The target was a BRCT domain-containing protein from Streptosporangiaceae.

Target sequence: MRRFELQPGDQVVFTGEMDDDREVWEGRARQAGYLPHPNVTKKVRLVVAADPDSLSGKARKARAYGIPIVTPHAFVGMLG

Starting nanobody, numbered sequentially along the chain: DVQLVESGGGLVHPGGSLRLSCAASGRTFSTYAMGWFRQAPGKDREFVAAINHRGGSTYYADSVQGRFTISRDNDKNSVYLQMNSLKPEDTAVYYCAASIFHYPPDRLELYNYWGRGTQVTVSS

Nothing was measured in the lab: all structures and effects on binding here are a model's predictions.

The first variant, I100F/F101Y/E109V, showed far poorer predicted binding than the starting nanobody, which remained the current lead. In CDR3, I100 had rested against target A74 and M78, whereas F100 only grazed V70 and A74. Y101 kept the hydrophobic pocket formed by target F4, L46, P68, V70 and M78, but brought a hydroxyl that may have been costly to bury. V109 kept a backbone hydrogen bond with target F4 while losing its packing there. No single mutation could be blamed.

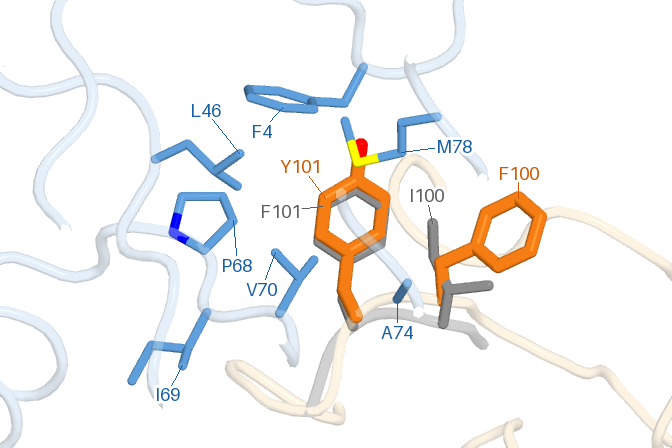
Binder F101Y and I100F near target F4, V70, A74 and M78, with old side chains in gray, new ones in orange and target residues in blue. Here and below, any dashes link polar atoms that lie close in one sampled model; the description keeps to bonds found in a majority of the models.

When S30D, Y103W and N112L were introduced into the current lead, predicted binding improved, and all three were carried forward. In CDR3, W103 preserved the tyrosine's packing against target R63 and I69 and its backbone pairing with I69. It also added a hydrogen bond to the R63 backbone, for which the indole NH is a natural donor. L112 made a backbone hydrogen bond to target R3, which N112 had only brushed. D30 in CDR1 had no lasting contact, so the CDR3 mutations were the likelier contributors.

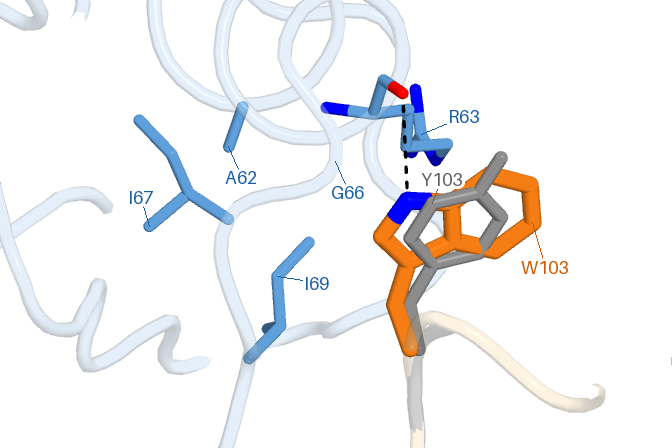
Binder Y103W beside target R63, G66 and I69.

The S57D/I100V/E109D variant was predicted to gain affinity and became the current lead. V100 lay against target A74 instead of M78, and binder F101 picked up M78. The shorter D109 retained the contacts with target R3 and the F4 backbone. In CDR2, D57 traded a hydrogen bond to target D53 for a like-charge approach, while binder R54 gained a salt bridge to that aspartate. The gains at neighbouring residues may have outweighed the repulsion.

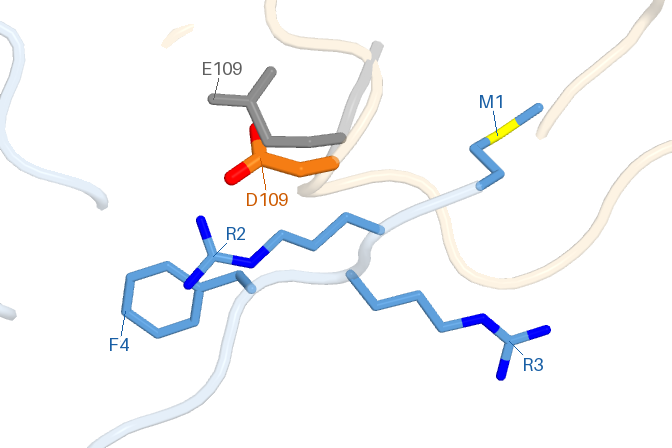
Binder E109D beside target M1, R2, R3 and F4.

According to the model, Y59G, F101V and L110D together likely diminished binding severely, leaving no reliable bound structure. F101 had filled the hydrophobic pocket, and L110 in CDR3 had covered target F4 and P68. Valine was probably too short for the first job and aspartate too polar for the second. Y59 in CDR2 had scarcely reached target R63.

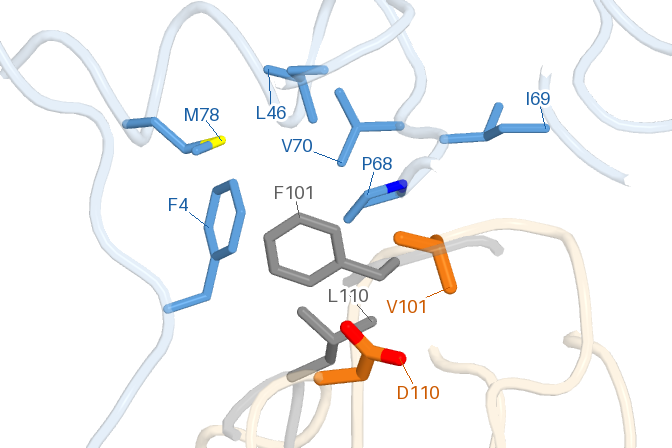
Binder F101V and L110D, laid onto the earlier design's pose, near target F4, L46, P68 and V70.

T31L, H102Q and D109E were expected to leave binding about as it was, and were not kept. L31 gave CDR1 a new contact with target H73. In CDR3, Q102 preserved the histidine's packing against target P52 and backbone pairing with I69, but lost T71. E109 kept its backbone bond to target F4 and stopped packing against R3. Small gains and losses may have cancelled.

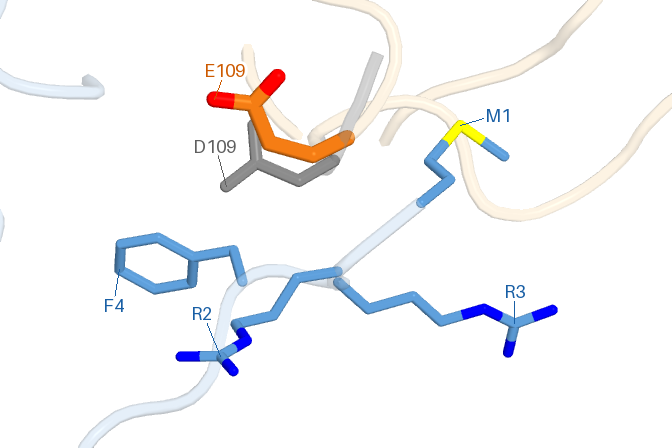
Binder D109E next to target R2, R3 and F4.

In the model, the R54G/D57N/F101W variant engaged the target far less strongly than the current lead did and could not be placed with confidence. N57 removed a negative charge near target D53, but G54 removed the side chain that had formed a salt bridge with it. Tryptophan may also have been too bulky for the pocket that held F101, although the CDR2 mutations clouded that reading.

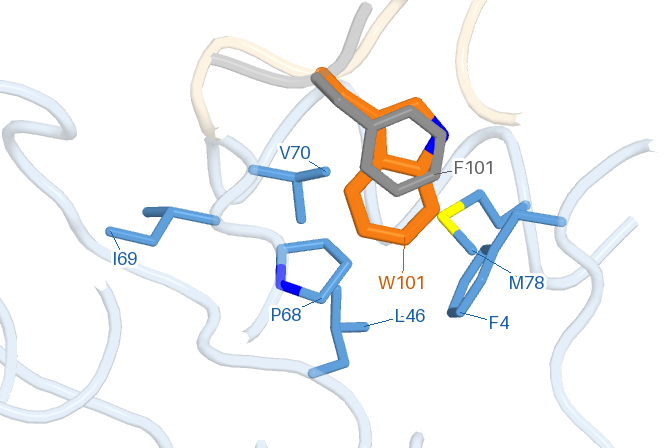
Binder F101W among target F4, L46, P68, V70 and M78.

The V100L/W103I/D109Y variant showed much poorer computed binding, with no dependable arrangement on the target. Isoleucine lacked both the broad ring that W103 had laid against target R63 and I69 and its hydrogen-bond donor. Y109 replaced a small acid beside the positive target R3 with a large neutral ring, and L100 added bulk where valine had met target A74. Any of these could have contributed.

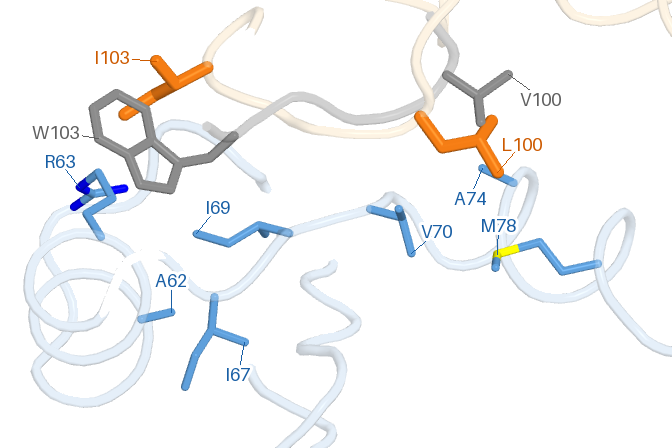
Binder W103I and V100L near target R63, I69, A74 and M78.

With Y59W, R107S and L110F introduced into the current lead, predicted binding was greatly weakened. S107 removed a CDR3 positive charge from beside target R45, but neither it nor W59 made a stable contact. F110 still touched target F4 and P68, as leucine had. Elsewhere, binder W103 lost its hydrogen bond to the target R63 backbone and D109 its packing against target R3, suggesting that the loop had settled less well.

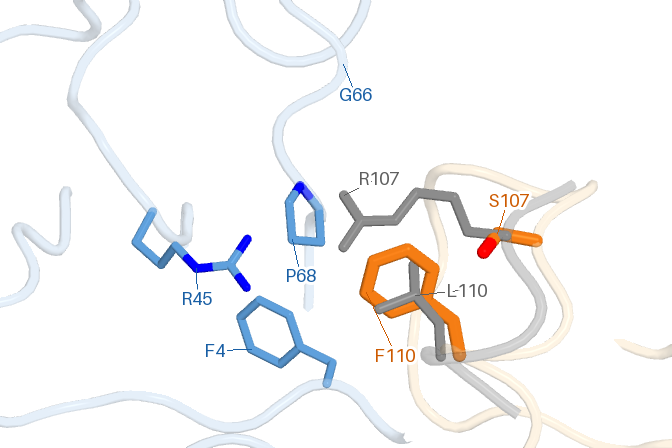
Binder L110F and R107S near target F4, R45, G66 and P68.

The N52T/D109F/L110F variant was predicted to lose much of its affinity, and no trustworthy complex emerged. N52 in CDR2 had only skimmed target D53, whereas D109 and L110 had held target R3, F4 and P68. Two adjacent phenylalanines may have crowded that stretch, besides removing an acid that complemented the arginine.

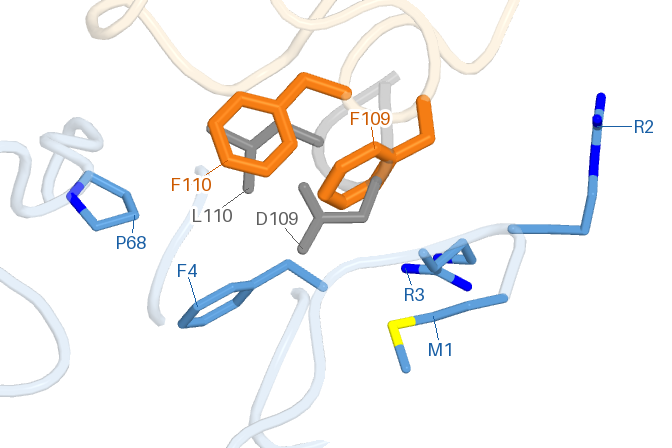
Binder D109F and L110F beside target R3, F4 and P68.

From what the model said, Y59V, R107S and L110M likely reduced binding sharply, and the binder's position became uncertain. Methionine is hydrophobic but more flexible than leucine, and may have covered target F4 and P68 less snugly. R107S had now appeared in two poor variants, so removing the like charge near target R45 was no assured benefit, although positions 59 and 110 had changed both times too.

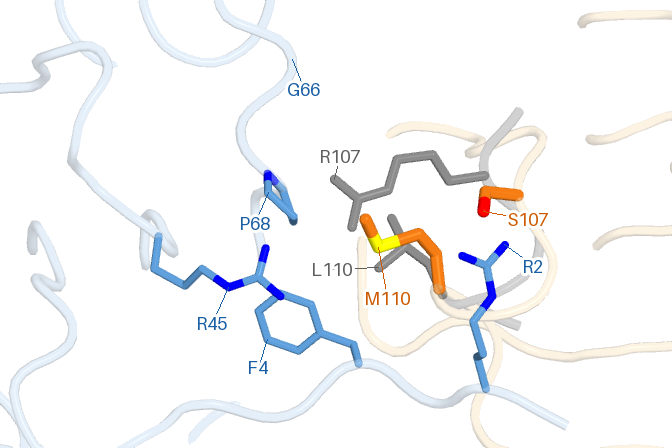
Binder L110M and R107S with target F4, R45 and P68.

W103Y, D109E and L112N, each a return to the starting residue, were expected to weaken binding. Y103 kept its packing and backbone pairing but lost the hydrogen bond to the target R63 backbone. N112 hardly reached target R3, against which leucine had packed, while E109 made the same contacts as aspartate. This pointed to W103, L112 or both as useful, without separating them.

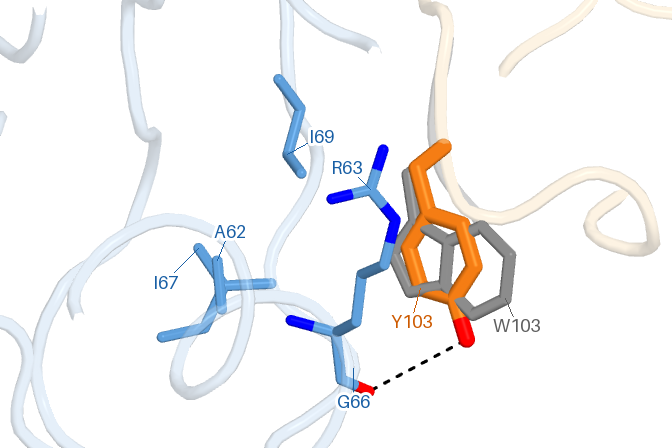
Binder W103Y beside target A62, R63 and I69.

As modelled, the H102N/P104A/L112F variant bound far less strongly than the current lead. N102 exchanged packing against target T71 for a hydrogen bond to its backbone, and F112 stayed against target R3 and added a backbone bond. A104, however, lost the proline's contact with target P68. Binder V100 also left target A74, and W103 lost its bond to the target R63 backbone. Proline restricts the backbone, so its removal may have loosened CDR3 more widely.

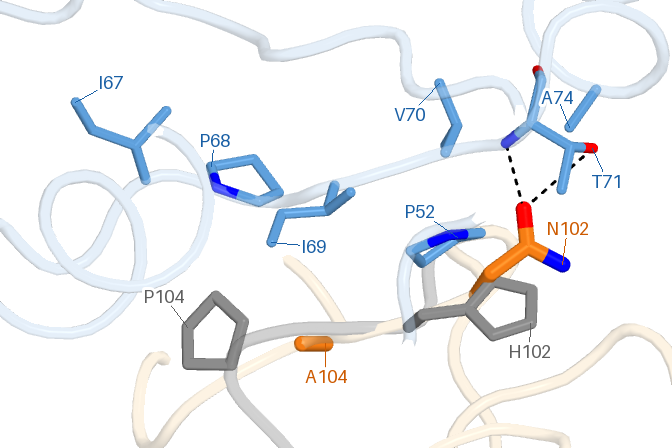
Binder H102N and P104A near target P52, P68, I69 and T71.

The P104A/R107Y/L112V variant showed far poorer predicted binding and gave no reliable structure to inspect. It again removed the proline that had rested on target P68, while placing a ring at the position near target R45 and shortening the side chain that had met target R3. The result fitted a shaping role for P104 but did not isolate it.

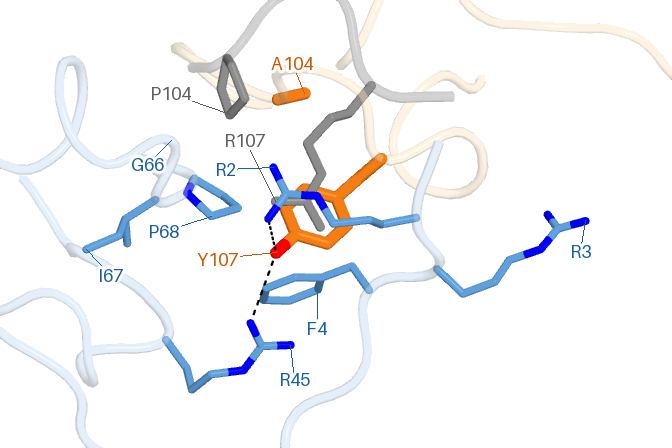
Binder R107Y and P104A near target R45, G66 and P68.

When H53L, W103Y and D109E were put into the current lead, computed binding fell steeply. Y103 again lacked the hydrogen bond to the target R63 backbone, although E109 added packing against target F4. In CDR2, L53 lost the histidine's faint contact with target D53. These modest changes did not explain why the drop was larger than with W103Y/D109E/L112N.

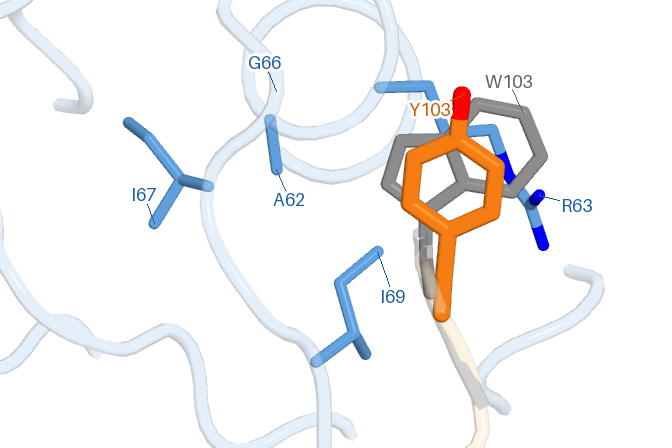
Binder W103Y with target R63, I67 and I69.

The D57T/V100I/H102Q variant was predicted to gain affinity, and it replaced the current lead. Neutral T57 formed a hydrogen bond with target D53, where aspartate had set two negative charges side by side. The longer I100 reached the hydrophobic target residues V70 and M78 instead of A74. Q102 kept target P52 and the backbone pairing with I69 but gave up T71. Since H102Q had also been part of a variant with little net effect, charge relief and the new packing were the more plausible sources of the gain.

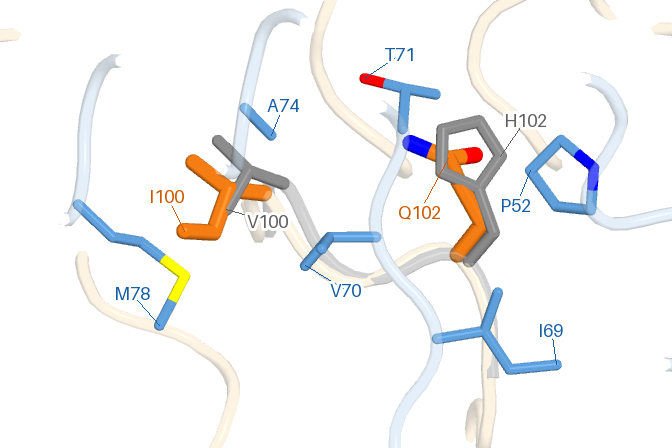
Binder H102Q and V100I near target P52, V70, T71 and M78.

By the model's account, I100Y, F101S and R107D likely diminished binding greatly. S101 made a hydrogen bond to the target I69 backbone but abandoned the packing against F4, L46, P68 and V70, probably a poor exchange. Y100 touched target A74 in place of V70 and M78, and binder P104 came away from target P68. D107 found no stable partner, despite carrying the opposite charge to target R45.

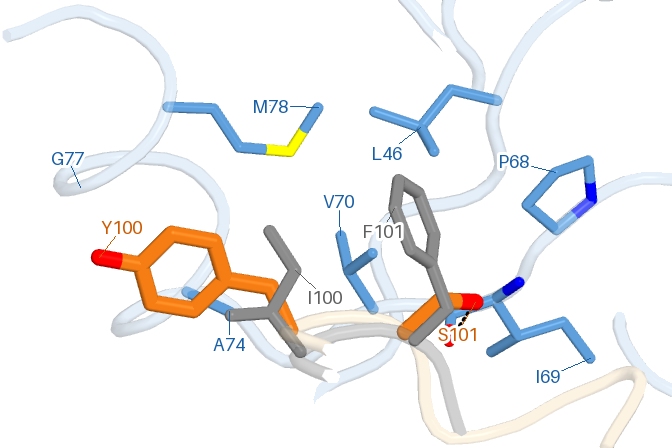
Binder F101S and I100Y among target L46, P68, V70, A74 and M78.

Y59F, I100F and Y111G were expected to weaken binding severely, and the model could not settle on a complex. Every variant with a ring at position 100 had fared badly, suggesting that the surface at target V70 and M78 suited a smaller, branched side chain. Y59 had made only glancing contact with target D53. Y111 had no steady contact, but glycine there may have made CDR3 too flexible.

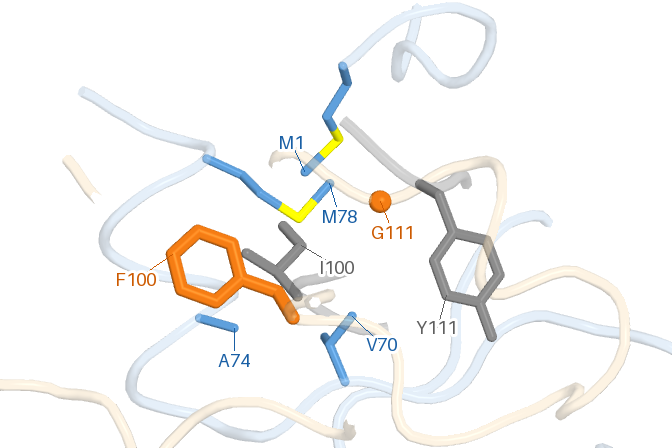
Binder I100F and Y111G with target M1, V70, A74 and M78.

The H53Y/T57R/F101I variant was computed to engage the target less strongly than the current lead did. CDR2 gained contacts: Y53 lay against target P52 and T71, and R57 formed a salt bridge and other contacts with target D53, though it also approached the positive target R63. I101 no longer reached target L46. Binder I100 lost target V70, and W103 traded its hydrogen bond to target R63 for packing against G66 and I67. An underfilled pocket may have cost more than CDR2 gained.

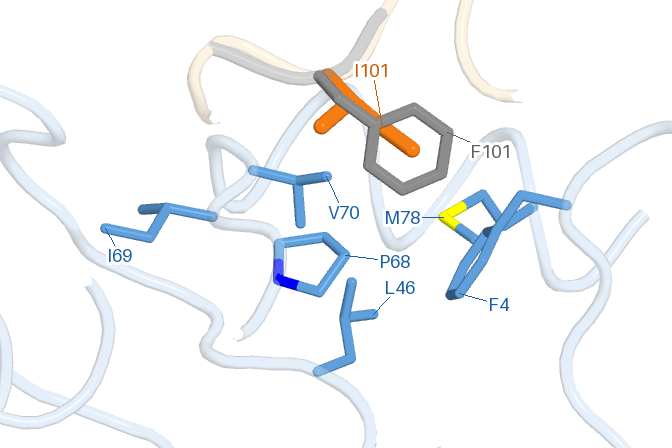
Binder F101I among target F4, L46, P68 and V70.

The R54I/F101L/D109L variant showed much poorer predicted binding. Like isoleucine, L101 touched target F4, P68 and V70 but missed L46, and the same shifts appeared at binder I100 and W103. I54 also lost the salt bridge that arginine made with target D51 in the current lead. L109 gave up target R3 and the backbone bond with F4, merely brushing R2. These added losses could account for the size of the drop.

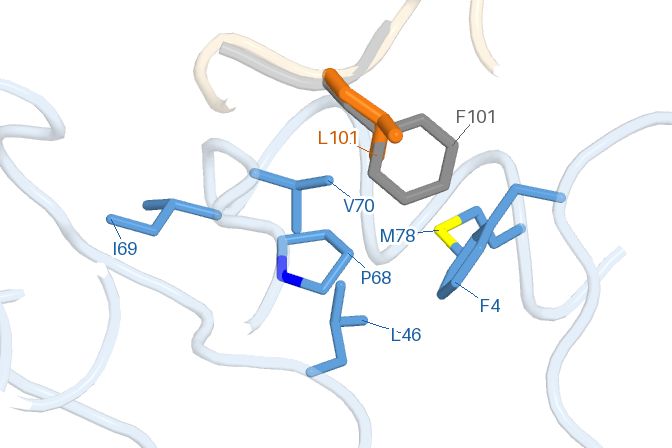
Binder F101L among target F4, L46, P68 and V70.

The best design overall came from the D57T/V100I/H102Q variant. It differed from the start by S30D, S57T, H102Q, Y103W, E109D and N112L, and was predicted to bind far better, with a confidently modelled interface.

Final sequence: DVQLVESGGGLVHPGGSLRLSCAASGRTFDTYAMGWFRQAPGKDREFVAAINHRGGTTYYADSVQGRFTISRDNDKNSVYLQMNSLKPEDTAVYYCAASIFQWPPDRLDLYLYWGRGTQVTVSS

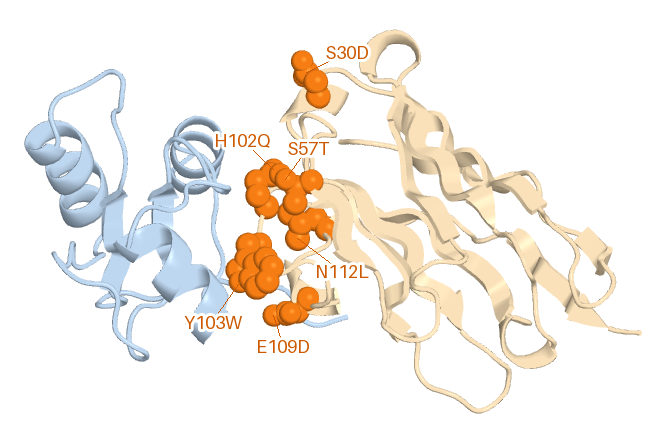
The final complex, with the target in pale blue, the binder in pale orange and side chains that differ from the start as orange spheres.

The predictions favored an interface carried by CDR3, although mutations always came in groups and preferences at single positions remained inferences. Binder positions 102 and 103 paired backbones with target I69, as position 109 did with target F4. The hydrophobic pocket appeared best served by phenylalanine at 101, which reached target L46, supported by isoleucine or valine at 100, proline at 104 and leucine at 110. Tryptophan at 103 supplied both packing and a hydrogen bond at target R63, while 102 accepted histidine or glutamine. Around this core, the predictions favored an acid at 109 and leucine at 112 beside target R3, and arginine at 54 with a small, neutral hydrogen-bonding residue at 57 facing target D51 and D53. They disfavored variants that replaced binder F101, P104 or L110, put a ring at 100 or made 109 hydrophobic. No variant that replaced binder R107 improved either, despite its like charge with target R45.